Biochemist: The site on this bacterial PTS EIIA type-4 domain-containing protein is mostly helical and mixes acidic, basic, hydroxyl-bearing and greasy side chains. How does an antibody Fv satisfy such different neighbours at once?

The target sequence: MTGIVICHKSLAFDLIETASTILGHKEDLHGFSNEKITTEEAVTQIKSLIKTIGDPENVVFMVDLQGGNCWTIAKILTRSHSGYFVLSGVNLPMIFSFLTKKNQLSALDLIHTIEKDAHRGILLEP

The starting Fv: VH: EVKLEESGGGLVQPGGSMKLSCAASGFTFSNYQMDWVRQSPEKGLEWVAEINSSAYSYATNYAESVKGRFTISRDDSRSVVYLQMNNLKPEDTGIYYCTGFALVYWGQGTTLTVSS VL: DIVLTQSPASLAVSLGQRATISCRASESGTPNSPLEINWFQQKAGQPPKFLIYATDLLASGVPARFSGSGSGTDFSLIIHPVEEDDTAVYFCQQDEKKGATFGGGTKLEIK

Structure prediction before any mutation:
């Protein structure tokens, strides 16, 4: 499974770097920013990225905001590929779950697991 | 505004060499893949080469018709992409376009003529 | 190695009518990863202009009278209604496989 994080500004890169610093790796995880580019520029560039990394059968796009431009870019990329998936509301628990479990689970089990773990990382206390 | 300006084309004898340049502006050049595409009446539009950003180790790919003869390179500090063309053949004749964002933006092109 | 075959090679259409340009690929994608086609417009003396991506999506600034469709190995560019400014050569292109592959072009003329 390959992960592509798409966010506004530098957020995707900061999330990946933070996770990499804590876990010691960022294997199969790539960042992309929509800053100062059009939707078509983003879509064509990410398609080229996917070819460059070896045309993986399964990709999960982790985006910042459901319904936002990053989400739109991801939806365009996934609409014709049954092995591509979109998760919105990306956070560190989601990325940690991806990096620690990507080699242990099937693609479908992985995407459901990382969604659950993202939610489990949001707790109201006390 | 994205701008791509090619230069370096001209007339060259078969077996000769030529280096094309493309000056880019209006975007963060170092983040994105760049390509060369050529056009001739006989073959139409033909992708020639690509070079990726430093994040992907400047990975390159070439059309089979130019492998071993052409070299794509980039200078991120100057926002320039190059195409070094060696052992030129008449079939390399055409207009050479610099492109950005995986063929979304195109320069005006520079004409290469390989003729004895 | 995907070959894109465009038809017709040239097309003459009356102002206000419908133009249909076909692009056929020598290979399809898989059911889980279907082939997608981009379209370019090239006016005389100009570079190609990016027109349609992901088979049916319009690039920024492209008029709604342009549309793309298709699946498998058969794809179409449709212009309706045709305007004087549409006189150009149109190319299909695939970017799913190594490099980029272009069709041979279709010249559109307004009668």
């Amino acid at each position: 499974m390959t992960g592509i994080v798409i966010c506004h500004k530098s957020l995707a890169f900061d999330l990946i770097e933070t996770a990499s610093t804590i876990l010691g790796h960022k294997e199969d995880l790539h960042g992309f920013s929509n800053e100062k580019i059009t939707t078509e520029e983003a879509v064509t560039q990410i398609k080229s990225l996917i070819k460059t990394i070896g045309d993986p059968e399964n990709v999960v796009f982790m985006v910042d905001l459901q319904g936002g431009n990053c989400w739109t870019i991801a939806k365009i990329l996934t609409r014709s590929h049954s092995g591509y998936f979109v998760l919105s509301g990306v956070n560190l628990p989601m990325i940690f779950s991806f990096l620690t479990k990507k080699n242990q689970l099937s693609a479908l089990d992985l995407i459901h697991t990382i969604e659950k773990d993202a939610h489990r990382g949001i707790l109201l206390e006390p | 505004e994205v701008k791509l300006e090619e230069s370096g084309g001209g007339l060259v004898q078969p077996g000769g060499s030529m280096k094309l340049s493309c000056a880019a502006s209006g975007f963060t050049f170092s983040n994105y893949q760049m390509d060369w595409v050529r056009q001739s009446p006989e073959k139409g539009l033909e992708w020639v080469a690509e070079i990726n950003s430093s994040a992907y180790s400047y990975a390159t790919n070439y059309a089979e018709s130019v492998k071993g003869r052409f070299t794509i390179s980039r200078d991120d500090s100057r926002s320039v992409v190059y195409l070094q063309m060696n052992n030129l053949k008449p079939e390399d004749t055409g207009i050479y376009y610099c492109t950005g964002f995986a063929l979304v933006y195109w320069g005006q092109g520079t004409t290469l003529t390989v003729s004895s | 190695d995907i070959v894109l075959t465009q038809s017709p090679a040239s097309l003459a259409v009356s102002l206000g009518q419908r133009a249909t340009i076909s692009c056929r690929a020598s290979e399809s994608g898989t059911p889980n990863s279907p082939l997608e086609i981009n379209w370019f417009q090239q006016k005389a003396g100009q570079p190609p202009k990016f027109l349609i991506y992901a088979t049916d999506l319009l690039a920024s600034g492209v008029p709604a009278r342009f549309s793309g469709s298709g699946s498998g190995t058969d794809f179409s560019l449709i212009i309706h209604p045709v305007e004087e400014d549409d006189t150009a050569v149109y190319f299909c292109q695939q970017d799913e496989k190594k490099g980029a592959t272009f069709g041979g072009g279709t010249k559109l003329e307004i009668k």

Structural biologist: We can take it swap by swap. Every structure and binding effect here is computed, not measured. Numbering runs sequentially along each chain, with no antibody scheme. H: and L: mark the binder's heavy and light chains, and unprefixed residues are the target's. The starting Fv is the current lead.

Biochemist: Is H:Y56F/L:S33R/L:L57K/L:E96L a gain-of-affinity combination?

Structural biologist: No, predicted affinity falls. H:Phe56 extends its contact from Leu49 to Thr52 and Ile53, and L:Arg33 trades a hydrogen bond to His81 for a salt bridge with Asp55. But L:Leu96 gives up the salt bridge to Lys47, and L:Lys57 puts positive charge beside Arg79. Those electrostatic costs may dominate, though no swap is isolated.

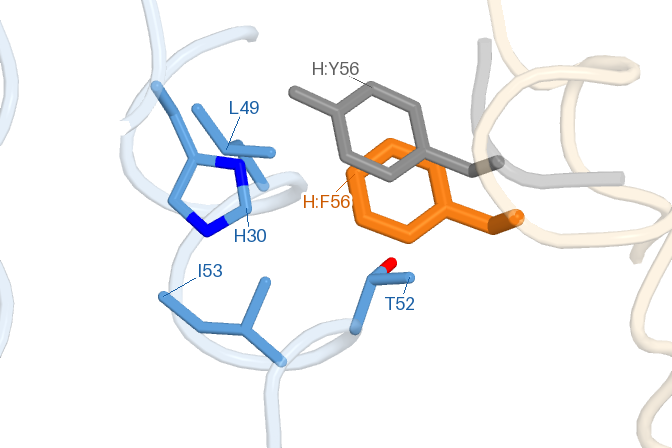
H:Y56F near His30, Leu49, Thr52 and Ile53, with the old side chain gray, the new one orange and target residues blue. Each close-up shows one of several predicted models, with close polar atoms joined by dashes; the discussion ignores those that don't recur across predictions.

Biochemist: Would L:E36R disrupt binding?

Structural biologist: Yes, predicted binding is badly disrupted. L:Glu36, in CDR-L1, forms a salt bridge with Lys47 and a hydrogen bond to Ser80. Arginine loses both and, although it bonds to the Ile76 backbone, sits close to Arg79. Reversing the charge probably turns attraction into repulsion.

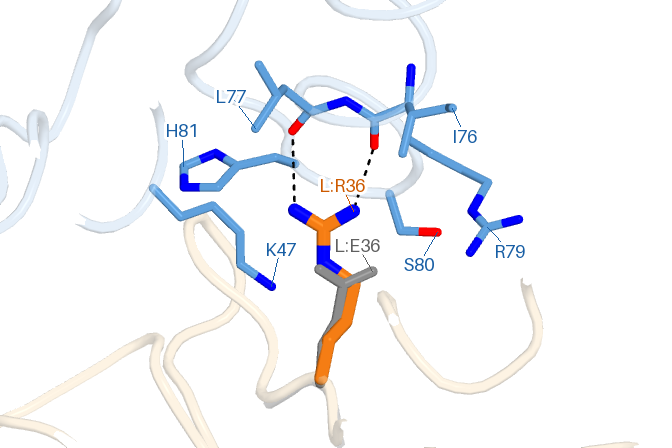
L:E36R among Lys47, Ile76, Arg79 and Ser80.

Biochemist: Is complex formation favoured or disfavoured by H:F101Y?

Structural biologist: Disfavoured, in the prediction. H:Phe101, in CDR-H3, rests against Ile37 and Glu41 while its backbone hydrogen-bonds to Thr44. Tyrosine loses these contacts and only grazes Thr44 and Gln45. There may be no room for the added hydroxyl.

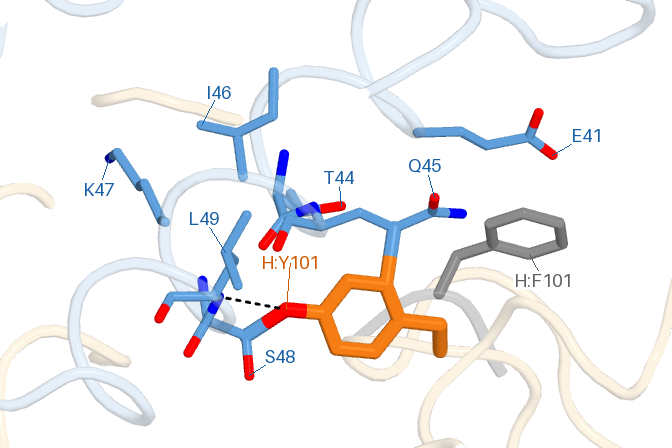
H:F101Y with Glu41, Thr44 and Gln45.

Biochemist: Is H:Y56F alone an upgrade?

Structural biologist: No, more of a predicted sidegrade, so the current lead stays. This CDR-H2 ring still lies against Leu49 and now touches His30. The hydroxyl seems dispensable here, which points to the light-chain swaps as the trouble in the earlier combination.

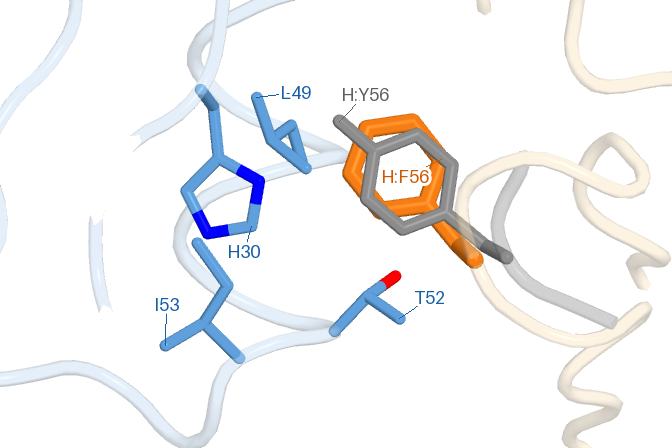
H:Y56F beside His30, Leu49, Thr52 and Ile53.

Biochemist: Does H:N52F/H:Y56R/H:V104R/L:Y53E hurt or help?

Structural biologist: It is predicted to hurt severely. In the current lead, H:Asn52 hydrogen-bonds to Thr52, H:Tyr56 covers Leu49, H:Val104 meets Glu41 and Thr44, and framework L:Tyr53 lies against Glu40 and Val43. The variant has no reliable modelled placement, so its contacts cannot be read. Putting charges at several packing positions is a plausible cause.

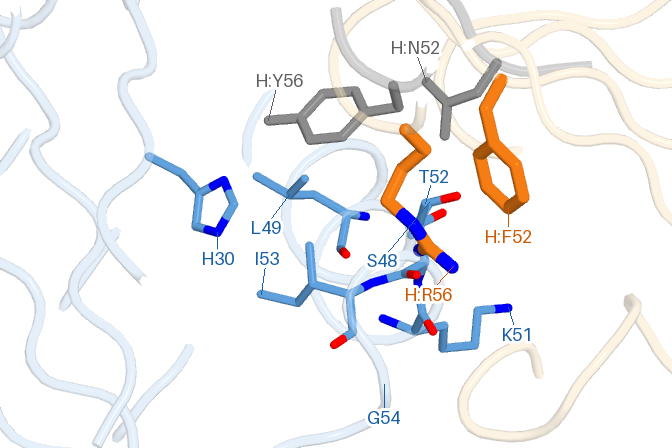
H:Y56R and H:N52F near Leu49, Thr52 and Ile53, with the variant laid onto the earlier design's pose.

Biochemist: Should I expect H:N52Q/H:Y58Q/H:A102S/H:L103A to boost binding?

Structural biologist: Yes, a boost is predicted, and this becomes the current lead. The longer H:Gln52 keeps the hydrogen bond to Thr52 and adds packing there. H:Ala102 simply touched Thr44, whereas serine also hydrogen-bonds to its backbone and to Ser48. Positions H:58 and H:103 have no persistent target contact before or after. The serine's hydroxyl is an attractive explanation, but the credit belongs to the set.

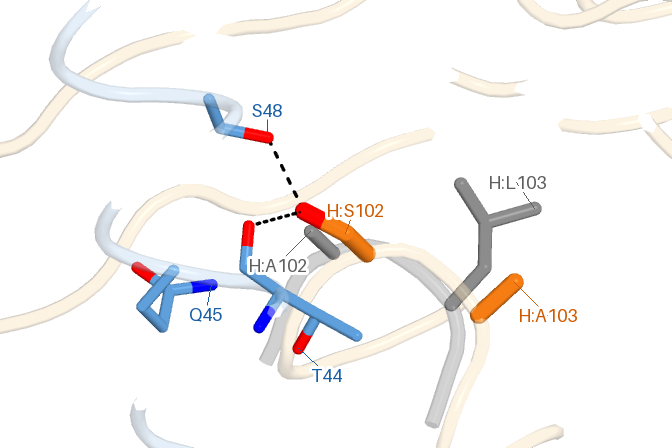
H:A102S and H:L103A with Thr44, Gln45 and Ser48.

Biochemist: Is H:Y56D/L:N32Q/L:D56G/L:S60A a gain in affinity?

Structural biologist: No, predicted affinity drops sharply. In the current lead, H:Tyr56 hydrogen-bonds to His30 and covers Leu49 and Ile53. L:Asn32 bonds to Ser82, L:Asp56 pairs with Arg79, and L:Ser60 bonds to Glu40. The variant finds no trustworthy pose, so I can only infer that losing the ring, the acid and a hydroxyl together is too costly.

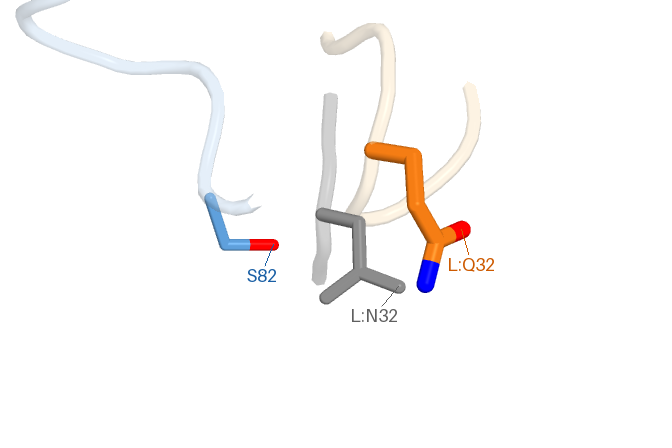
L:N32Q next to Ser82.

Biochemist: Would H:Y32A/H:S102Y/L:N32D/L:A54E disrupt binding?

Structural biologist: Yes, heavily, according to the prediction. H:Ala32 hardly reaches Gln45, which the tyrosine lay against. H:Tyr102 touches Thr44 and Ser48 but loses serine's hydrogen bonds to them. L:Asp32 keeps the bonds to Ser82, and L:Glu54 adds a salt bridge to Lys47. The heavy-chain losses may outweigh that gain.

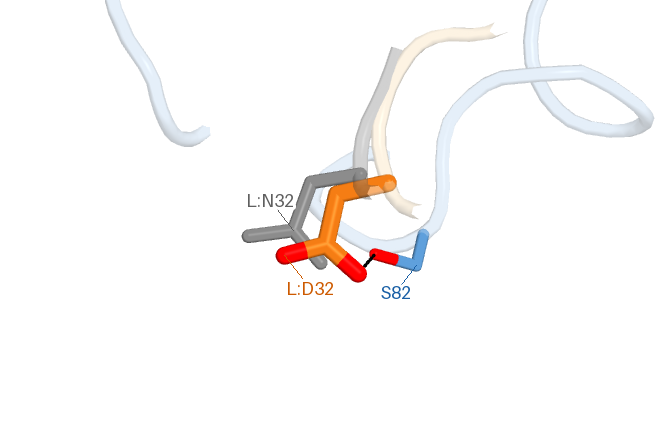
L:N32D next to Ser82.

Biochemist: Is complex formation favoured or disfavoured by L:P34E?

Structural biologist: Favoured, by prediction, and the swap joins the current lead. Proline in this CDR-L1 position leans on Ser80, while glutamate makes a backbone-to-backbone hydrogen bond with it. The carboxylate shows no salt bridge, so the benefit may come from freeing the backbone: proline restricts the loop and has no amide hydrogen to donate.

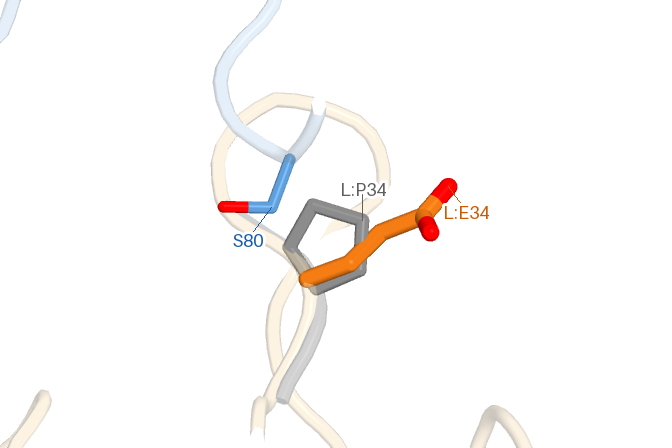
L:P34E beside Ser80.

Biochemist: Is H:F101I an upgrade?

Structural biologist: No, a predicted downgrade. Isoleucine keeps the Glu41 contact and the backbone bond to Thr44, but loses Ile37 and Gln45, which phenylalanine spans in the current lead. Taken with the tyrosine result, this suggests that the spot suits a flat ring with a nonpolar tip.

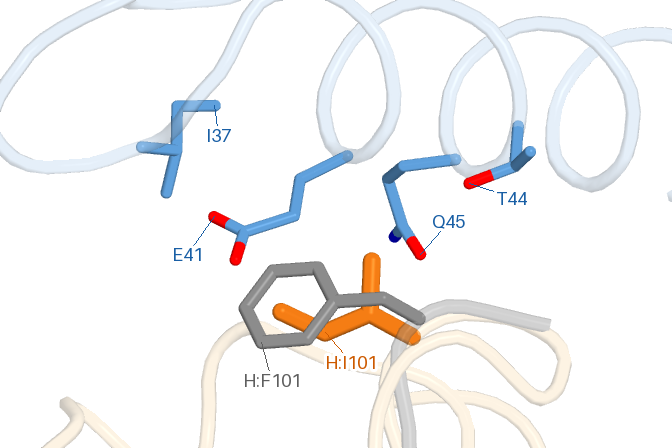
H:F101I among Ile37, Glu41, Thr44 and Gln45.

Biochemist: Does H:Q33L hurt or help?

Structural biologist: Neither, as modelled, so the current lead stands. This CDR-H1 residue bonds to Gln45 through its backbone, which leucine does equally well. H:Ser102 loses its bond to the Thr44 backbone without an evident penalty, so that bond alone may matter little.

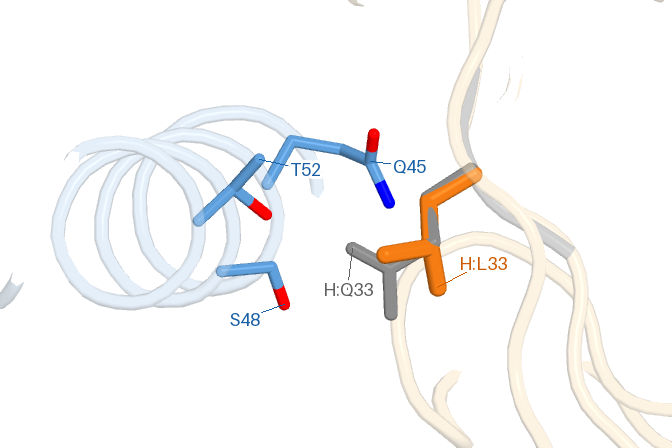
H:Q33L near Gln45, Ser48 and Thr52.

Biochemist: Should I expect H:Q52N/H:S102A/L:E34P/L:E96L to boost binding?

Structural biologist: No, expect a steep decline. The reversions remove the extra packing at Thr52, the serine's hydrogen bonds to Thr44, Gln45 and Ser48, and the backbone bond to Ser80. L:Leu96 again forfeits the Lys47 salt bridge, and other CDR-L1 bonds to Ser80, His81 and Ser82 go too. The losses probably add up.

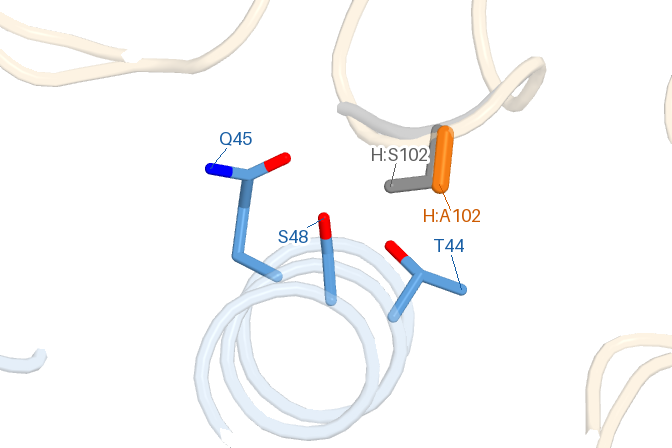
H:S102A with Thr44, Gln45 and Ser48.

Biochemist: Does H:F101P/L:S33N/L:Y53F/L:D56A bring a gain in affinity?

Structural biologist: No, predicted affinity is greatly reduced. H:Pro101 loses Ile37 and the backbone bond to Thr44. L:Asn33 touches His81 without serine's hydrogen bond, and L:Ala56 abandons the Arg79 salt bridge. L:Phe53 keeps its contacts and adds Ile76. Given the earlier swaps at H:101, the missing ring is a likely contributor.

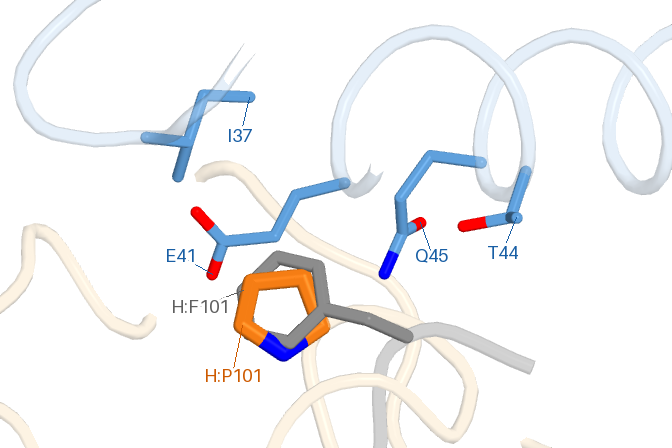
H:F101P among Ile37, Glu41, Thr44 and Gln45.

Biochemist: Would H:S102T/H:Y105F/L:Y53E/L:L57W disrupt binding?

Structural biologist: Yes, the predicted disruption is large. H:Thr102 still bonds to Gln45 but no longer to Thr44 or Ser48, and H:Phe105 lacks the hydroxyl that bonded to Glu41. L:Glu53 leaves Glu40 and pairs with Lys47, while L:Glu36 loses its own bridge to that lysine, so the acids may compete. L:Trp57 spreads from Ile76 to Thr39 and Thr72, apparently without making up the difference.

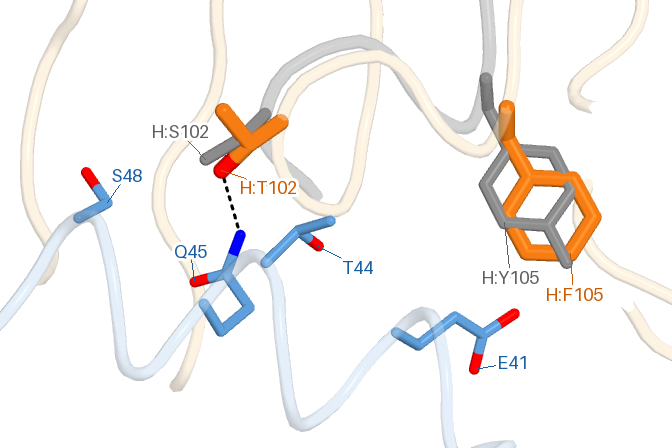
H:S102T and H:Y105F with Glu41, Thr44, Gln45 and Ser48.

Biochemist: Which design comes out best overall?

Structural biologist: The one carrying H:N52Q/H:Y58Q/H:A102S/H:L103A/L:P34E. It is predicted to bind far better than the starting Fv, and its interface is modelled with confidence.

Its sequence: VH: EVKLEESGGGLVQPGGSMKLSCAASGFTFSNYQMDWVRQSPEKGLEWVAEIQSSAYSQATNYAESVKGRFTISRDDSRSVVYLQMNNLKPEDTGIYYCTGFSAVYWGQGTTLTVSS VL: DIVLTQSPASLAVSLGQRATISCRASESGTPNSELEINWFQQKAGQPPKFLIYATDLLASGVPARFSGSGSGTDFSLIIHPVEEDDTAVYFCQQDEKKGATFGGGTKLEIK

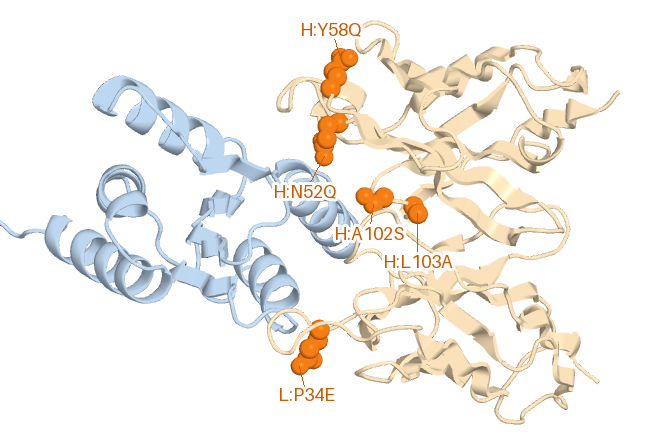
The whole final complex, with the target pale blue, the binder pale orange and side chains that differ from the start as orange spheres.

Biochemist: So what does this target want from a binder?

Structural biologist: The predictions favour acids facing Lys47 and Arg79, above all L:Glu36, supported by L:Asp56, L:Asp95 and L:Glu96. They favour phenylalanine at H:101 against Ile37, Glu41 and Gln45, and a non-proline backbone at L:34 able to bond with Ser80, though only glutamate is tested. H:56 takes either tyrosine or phenylalanine over Leu49 in the starting Fv, and H:33 tolerates leucine.

On evidence from combined swaps only, they also favour a small hydroxyl at H:102 by Thr44 and Ser48, glutamine at H:52 against Thr52, and tyrosine at H:105 bonding to Glu41. They argue against positive charge near Arg79, reshaping H:Phe101, and trading established hydrogen bonds or salt bridges for extra bulk.